Designing an antibody Fv against dihydrofolate reductase

The target is dihydrofolate reductase from unclassified Gammaproteobacteria: MKKRIRIARNRSSGSNVKLSIIAARSKNGVIGNGSNIPWKAEGEQKLFKDITMGGVLIMGRKTYQSIGKPLPGRETIVISRTQKQRLDSVELWNCLPDALNSAAKKGKPIFVAGGGEIYSQTIRIADYLHLTTVHTHAEGNIRFPSIPAKFSLRQEDFYKSNINYTYQYYERDK

The starting Fv, numbered sequentially along its heavy (H:) and light (L:) chains, is: VH: EVQLVESGGGLVQPGGSLRLSCAASGFTLSEYNMSWVRQAPGKGLEWVSVIYGNGSTYYADSVKGRFTISRHNSKNTLYLQMNSLRAEDTAVYYCARFEFYSSVWGQGTTVTVSS VL: DIVMTQSPSFLSASVGDRVTITCRASQGILFNLLAWYQQKPGKAPKLLIYAAEYLQSGVPSRFSGSGSGTEFTLTISSLQPEDFATYYCQQRYNSKQYTFGQGTKLEIK

Backbone model:
């Protein structure tokens, strides 16, 4: 595996905070069907870990339920409009702006990790995209949004596994 | 179609009380953050209050302690209880739903606080 | 509390003019979470621009937004008769106080 993965970093707290999206999708654009990931590509979870380690993850409640527990080495922020009950070991916010505000104060790289609604809301304000396409077709009702034209592909790496996958890194043009 | 319709405005004396209503249709109101925004005659927009989907409430300093935002989920209706009204509370009151990249507004209801 | 201050508060211009309205925040507005609204007398505000620079559906391309941090700009490249209205910025970063600028009245000269 080539070690050319770029890690988004916040350089300062305050006015120049950067936002990354990280996602895995099938060839036909599927990212999940609620609480299940419809594939298992060996190495893909390690790639996600390597990119996000030491960062802050922002995700919807359904995505968090799919993971089942906080991921070690990362701070987790969950968004739910209606959830009243506290979640152990994670922050809970009821809207995306509040979650983003809290994440920005931590001084760590920030990654939006799903689900589909949160990706759609954030893709126009994200600075970096970390997209893995798993080389299989998947059944599912949740798809990754179209990538805005302002993003340019900067890096692409192929990974051979039980299910092959391609990692792509995009940056928003200035 | 998503719509918001305010009602309950009128003329009230200083120190009086009034309750505004906002009927929502086309969406489940309790699943969203809902706001009241007011506009005094000839003046700008002033955010007044929000109720979150989880029931948490927040207020502008100018109304804190006098106004209470609430909702009735089965009626799909937002309320603003206004107490201890002052002349400076005279305004058109809008209910609004602010989402990340959209907004929905009602037509407004007029509150006049005058002797 | 994030205070939003618009400049100018009042502007007189002719059809065909290019105009620029500035909105300044008392603290940084992260992630470009700023909106612009147009309001005509007796009507509710209409969202023009979200996330500082993206036009809402149905908004003419003569409108544009730019800026980041503490300073944001709404530009109308060539005024039309229907553009004479009051314009407001709104910060969408602190959801506990979606505060507005004081407004800019744009009138026909």
């Amino acid at each position: 595996m080539k070690k050319r993965i770029r890690i988004a970093r916040n350089r300062s707290s305050g006015s120049n905070v950067k936002l990354s999206i990280i996602a895995a999708r099938s060839k036909n654009g599927v990212i999940g069907n609620g609480s299940n990931i419809p594939w298992k590509a060996e190495g893909e979870q390690k790639l996600f870990k390597d990119i996000t380690m030491g960062g802050v993850l922002i995700m919807g409640r359904k995505t968090y339920q799919s993971i089942g527990k906080p991921l070690p080495g990362r701070e987790t922020i969950v968004i739910s409009r209606t959830q009243k009950q506290r979640l152990d070991s994670v922050e809970l916010w009821n809207c995306l702006p509040d979650a983003l505000n809290s994440a920005a104060k931590k001084g760590k790289p920030i990654f939006v990790a799903g689900g589909g609604e949160i990706y759609s809301q954030t893709i126009r304000i994200a600075d970096y995209l970390h997209l893995t396409t798993v080389h299989t077709h998947a059944e599912g009702n949740i798809r990754f949004p179209s990538i805005p034209a302002k993003f340019s592909l900067r890096q692409e790496d192929f990974y051979k596994s039980n299910i092959n996958y391609t990692y792509q890194y995009y940056e928003r043009d200035k | 179609e998503v719509q918001l319709v305010e009602s309950g405005g009128g003329l009230v004396q200083p120190g009086g009380s009034l309750r505004l209503s906002c009927a929502a249709s086309g969406f489940t109101l309790s699943e969203y953050n809902m706001s009241w925004v007011r506009q005094a005659p000839g003046k700008g927009l002033e955010w007044v209050s929000v109720i979150y989907g989880n029931g948490s409430t927040y207020y502008a300093d100018s109304v804190k302690g006098r106004f209470t935002i609430s909702r009735h989920n089965s009626k799909n209706t937002l309320y603003l209880q206004m107490n201890s009204l002052r002349a400076e509370d005279t305004a058109v009151y809008y209910c609004a739903r602010f989402e990340f990249y959209s907004s929905v507004w009602g037509q407004g209801t007029t509150v006049t606080v005058s002797s | 509390d994030i205070v939003m201050t618009q400049s100018p508060s009042f502007l007189s211009a002719s059809v065909g003019d290019r105009v620029t309205i500035t909105c300044r925040a008392s603290q940084g507005i992260l992630f470009n979470l700023l909106a612009w609204y147009q309001q005509k007398p007796g009507k509710a505000p209409k969202l023009l621009i979200y996330a500082a620079e993206y036009l809402q559906s149905g908004v003419p391309s003569r409108f544009s937004g730019s800026g980041s941090g503490t300073e944001f700009t709404l530009t109308i490249s060539s005024l039309q008769p229907e553009d004479f209205a009051t314009y407001y910025c709104q910060q969408r970063y602190n959801s506990k106080q979606y505060t507005f600028g004081q407004g800019t009245k744009l009138e026909i000269k």

Every structure and binding outcome here is a computed prediction, not a measurement.

If we introduce L:Y93I, does predicted binding go down? No, it goes up. In light-chain CDR3, L:Tyr93 lies against the target's Asn101 and hydrogen-bonds to it. (Residues without a prefix are the target's.) Isoleucine keeps that packing, makes a backbone hydrogen bond to Asn101 and also reaches Pro97. Elsewhere, H:Phe100 gains contact with Leu100, H:Asn54 meets Thr82, and H:Tyr101 bonds to the Gln121 backbone. A compact, branched side chain probably fits this helix more closely than a ring. This mutant becomes the running best.

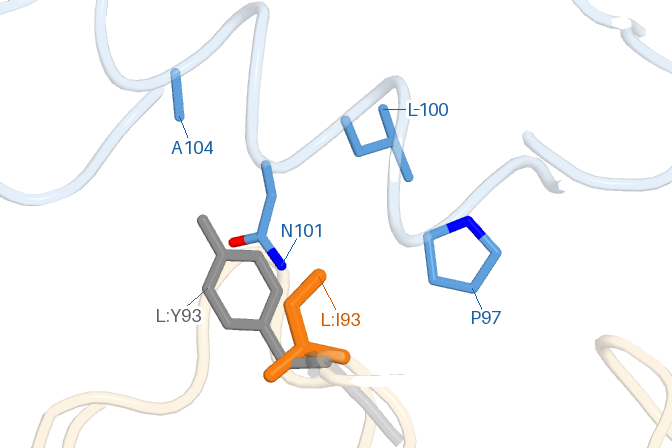
L:Y93I beside the target's Pro97, Leu100, Asn101 and Ala104, with the old side chain gray, the new one orange and target residues blue. The close-ups each come from a single predicted structure, whose polar contacts are dashed; only those that persist from model to model count as bonds in the text.

Does pairing H:E31G with L:E53F help or harm predicted binding? Neither, really. Position 31 in heavy-chain CDR1 only grazes Arg81 and Thr82, as glutamate or glycine. In light-chain CDR2, L:Glu53 forms salt bridges with Lys150 and Arg172, whereas phenylalanine finds no lasting partner, and H:Phe100 also slips off Ile125. The salt bridges may be worth little, although one mutation could be masking the other. Neither is kept.

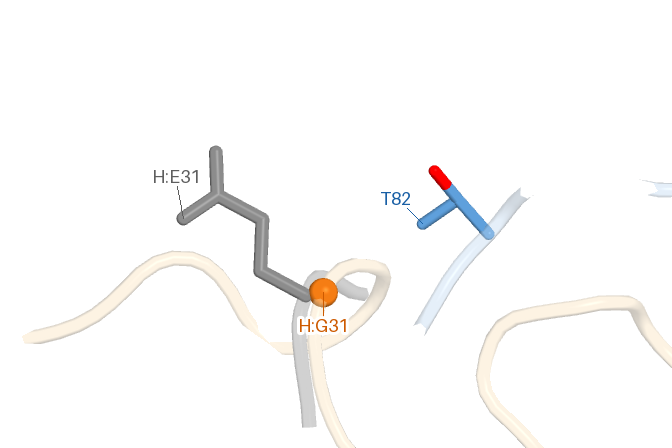
H:E31G near the target's Thr82.

Does L:F31M favour or disfavour binding in the model? It strongly disfavours it. L:Phe31, in light-chain CDR1, rests on a hydrophobic patch formed by Val17, Leu19, Leu100, Ala104 and Ile125. With methionine, the binder has no reliably predicted placement on the target. Methionine is nonpolar too, so the patch seems to need the breadth and rigidity of the ring. Phenylalanine stays.

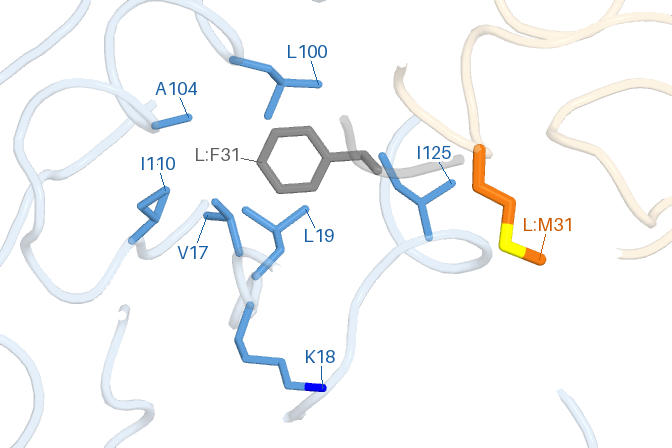
L:F31M, laid onto the earlier design's pose, among the target's Val17, Lys18, Leu19, Leu100, Ala104, Ile110 and Ile125.

If the L:I93F mutant were built, would we expect it to beat the running best? Probably not; it would fall short. Phenylalanine still touches Asn101 but gives up isoleucine's packing on Pro97 and the backbone hydrogen bond. L:Leu33 picks up Pro97, while H:Phe100 loses Leu100 and H:Tyr101 loses contacts with Gln121 and Arg124. Both aromatic residues trail isoleucine here, which suggests that shape matters more than the tyrosine hydroxyl. L:Ile93 remains.

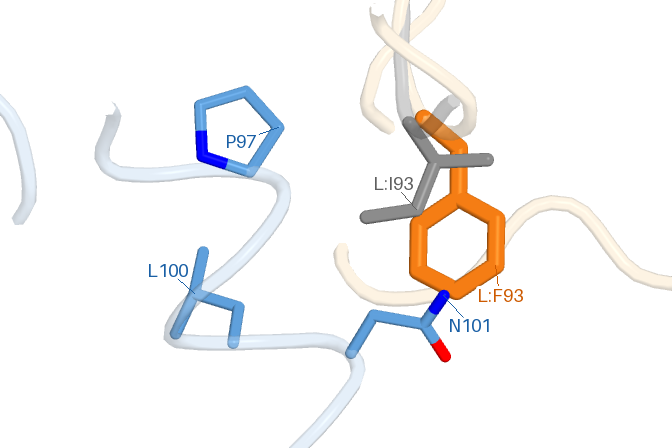
L:I93F beside the target's Pro97, Leu100 and Asn101.

Is H:G53E together with H:Y101R a help, a hindrance or neither for predicted binding? Neither. In heavy-chain CDR2, glycine scarcely reaches the target, while glutamate packs on Arg81 and Asn94 and hydrogen-bonds to Asn94. Its neighbour H:Asn54, however, loses its hold on Arg81 and Thr82. In heavy-chain CDR3, H:Tyr101 lies on Gln121 and Arg124 and bonds to their backbones. Arginine trades this for a salt bridge to Glu117 and a hydrogen bond to Ser120, but brings its positive charge close to Arg124. Gains and losses may cancel, and the running best is unchanged.

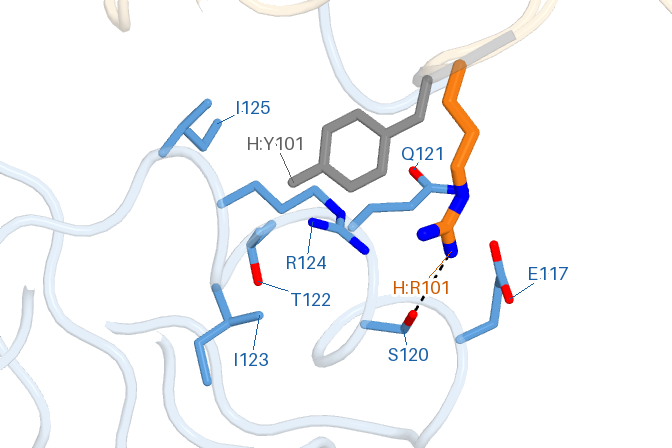
H:Y101R with the target's Glu117 and the stretch from Ser120 to Ile125.

Would L:F31K leave the binder gripping the target any differently from the running best? Yes, far more weakly, according to the prediction. The ring's contacts with the patch around Val17, Leu19 and Leu100 give way to a complex too uncertain to interpret. Lysine is flexible like methionine, and its charge would be costly to bury among nonpolar side chains. This again points to a need for the ring, which is retained.

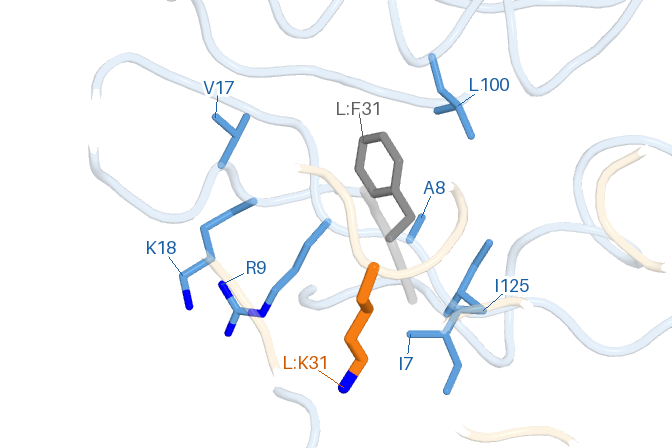
L:F31K with the target's Ile7, Ala8, Arg9, Val17, Lys18, Leu100 and Ile125.

If we introduce L:S95R, does predicted binding go down? Yes, it drops sharply. L:Ser95, in light-chain CDR3, hydrogen-bonds to Asp98. Arginine packs against the same aspartate and forms a salt bridge, which looks attractive on paper. Yet H:Phe100 loses Leu100 and H:Asn54 loses Thr82. The long side chain may disturb how the whole Fv sits, though the contacts do not fully explain so large a fall. Serine stays.

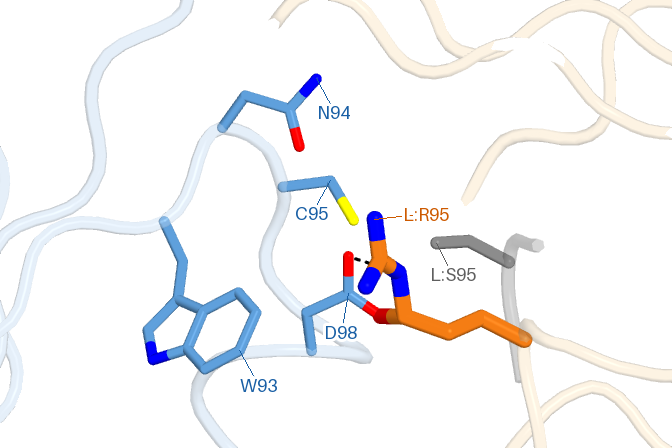
L:S95R beside the target's Trp93, Asn94, Cys95 and Asp98.

Does L:Y98L help or harm binding in the model? It helps. Neither tyrosine nor leucine at this light-chain CDR3 position keeps any contact with the target. Elsewhere, L:Leu33 gains packing on Pro97 and L:Ser95 loses its hydrogen bond to Asp98. These shifts offer no clear explanation, and the benefit may come indirectly through the loop's shape. This mutant is the new running best.

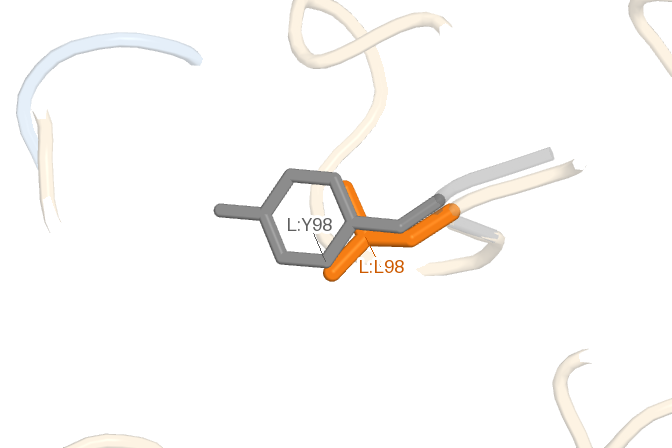
L:Y98L, with no target residue close enough to be drawn.

Does L:E53D combined with L:R92I favour or disfavour predicted binding? It favours it. The shorter aspartate gives up glutamate's salt bridge and only brushes Lys150. Position 92 in light-chain CDR3 hardly touches Pro97 before or after. The new contacts appear on the heavy chain: H:Glu31 makes a backbone hydrogen bond to Arg81, and H:Tyr101 bonds to the backbones of Thr122 and Ile123. Meanwhile, H:Tyr52 loses packing on Asn94 and H:Phe100 on Gln121. The Fv may be settling differently, but neither mutation can be credited alone. Both join the running best.

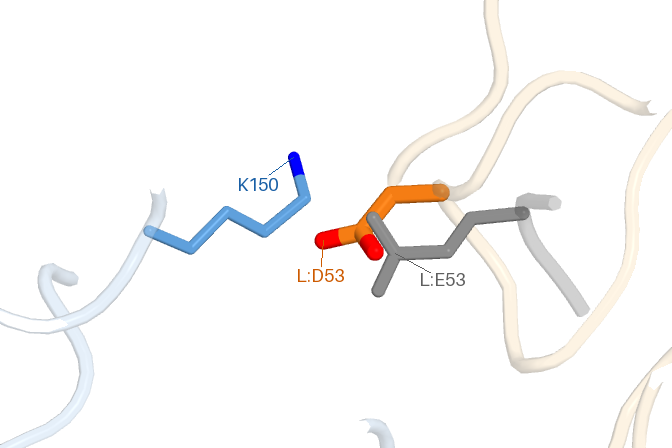
L:E53D near the target's Lys150.

If the L:K96N mutant were built, would we expect it to bind better than the running best? Probably not; it would fall behind. L:Lys96, in light-chain CDR3, forms a salt bridge with Asp98, and the shorter, neutral asparagine makes no lasting contact. L:Phe31 gains Ile110, but L:Ser95 leaves Pro97 and H:Tyr101 loses its bond to the Ile123 backbone. Unlike the bridge to Lys150, this charge pair appears to matter, and lysine is kept.

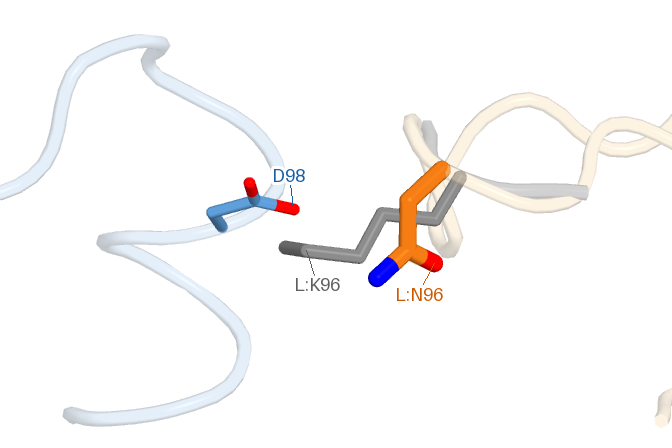
L:K96N near the target's Asp98.

What is the verdict on L:I92L for predicted binding: a help, a hindrance or neither? Neither, really. Both isomers only skim Pro97, and although the adjacent L:Ile93 loses its packing there, the result is about even. This marginal position seems to tolerate either branching pattern. Isoleucine stays.

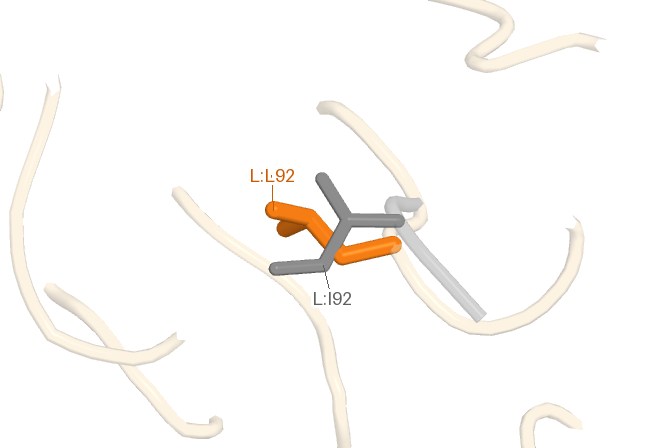
L:I92L, with no target residue near enough to be shown.

Would L:Y50W change how the binder is predicted to hold the target? Yes, it would bind more weakly. L:Tyr50, a framework residue, both packs on Arg124 and hydrogen-bonds to it. Tryptophan keeps only the packing. H:Tyr101 also loses its bonds to the Ser120 and Gln121 backbones, and H:Glu31 its bond to Arg81. The missing hydroxyl and the bulkier ring are both plausible causes, and tyrosine remains.

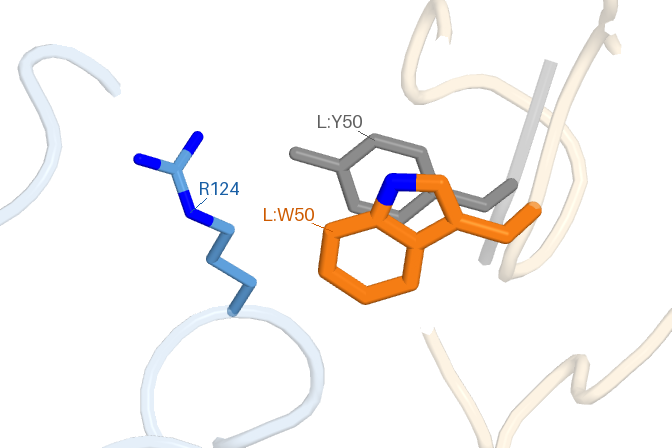
L:Y50W against the target's Arg124.

If we introduce H:F100L along with L:Y50L, does predicted binding go down? Yes, it drops. H:Phe100, in heavy-chain CDR3, spans Leu96, Pro97, Leu100 and Ile125. Leucine keeps Leu96 and Pro97 and adds Gln121, but misses Leu100 and Ile125. At L:50, leucine loses hold of Arg124 altogether. L:Phe31 gains Ala104 and Ile110, while H:Tyr101 and H:Glu31 shed hydrogen bonds. Both leucines probably cover too little surface, though their effects cannot be separated. Neither is adopted.

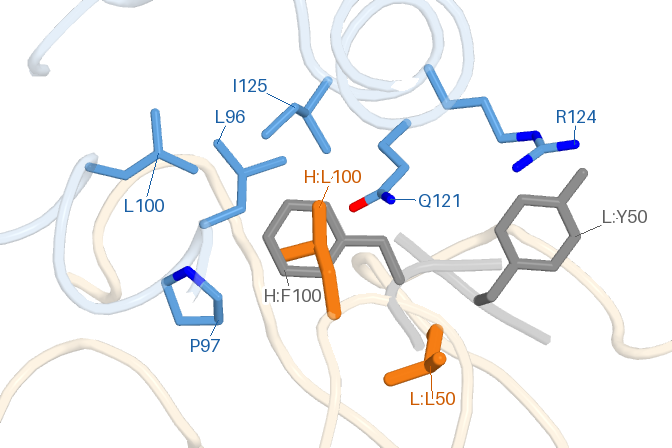
H:F100L and L:Y50L with the target's Leu96, Pro97, Leu100, Gln121, Arg124 and Ile125.

Does H:N54G help or harm predicted binding? It harms it. H:Asn54, in heavy-chain CDR2, bonds backbone to backbone with Arg81, packs on Thr82 and Asn94, and hydrogen-bonds to Asn94. Glycine offers only a backbone bond to Asn94. New contacts appear, including H:Ser56 with Asn94, but H:Glu31 and H:Tyr32 let go of Arg81, and H:Tyr52 loses its bond to Asp98. Asparagine probably steadies this loop against the target, and it stays.

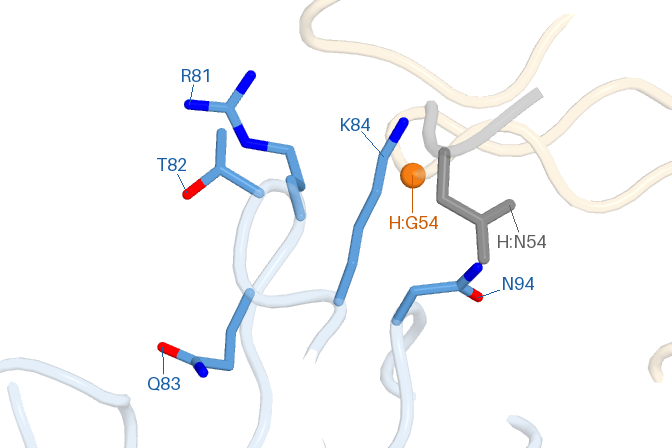
H:N54G beside the target's Arg81, Thr82, Gln83, Lys84 and Asn94.

The best design overall carries L:E53D, L:R92I, L:Y93I and L:Y98L. It has a confidently modelled interface and is predicted to bind far better than the starting Fv: VH: EVQLVESGGGLVQPGGSLRLSCAASGFTLSEYNMSWVRQAPGKGLEWVSVIYGNGSTYYADSVKGRFTISRHNSKNTLYLQMNSLRAEDTAVYYCARFEFYSSVWGQGTTVTVSS VL: DIVMTQSPSFLSASVGDRVTITCRASQGILFNLLAWYQQKPGKAPKLLIYAADYLQSGVPSRFSGSGSGTEFTLTISSLQPEDFATYYCQQIINSKQLTFGQGTKLEIK

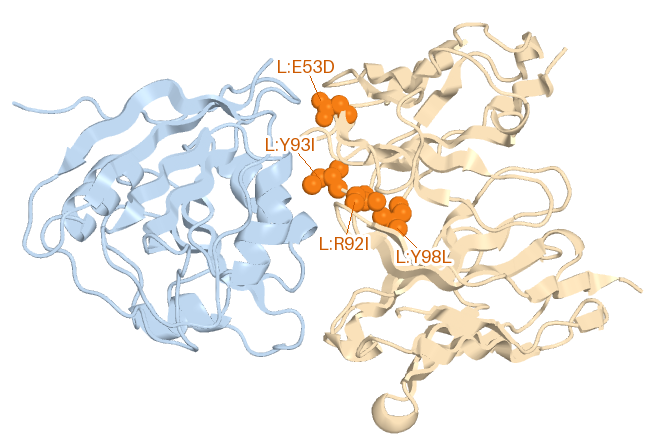
The whole final complex, with the target pale blue, the binder pale orange and the side chains that differ from the start as orange spheres.

The predictions favour a binder that covers the target's hydrophobic surface with well-fitted side chains. Phenylalanine at L:31, over Val17, Leu19, Leu100 and Ile125, has the strongest support. H:Phe100 covers the adjoining Leu96 and Pro97, though it was changed only in a pair, and branched isoleucine at L:93 suits Pro97 and Asn101.

Around this core, they favour tyrosine at L:50 for Arg124, asparagine at H:54 for Arg81 and Asn94, and a small serine at L:95 beside a positive lysine at L:96 for Asp98. In the final model, H:Tyr101 also bonds to the backbone from Ser120 to Arg124 and H:Glu99 pairs with Arg81, although neither was tested alone. Leucine at L:98 is preferred to tyrosine even without touching the target.

They disfavour methionine or lysine at L:31, rings at L:93, arginine at L:95, and changes that strip the polar contacts from L:50, L:96 or H:54. A salt bridge is not enough reason to choose a residue: the one to Lys150 appears dispensable, and adding one at L:95 comes with a large predicted loss.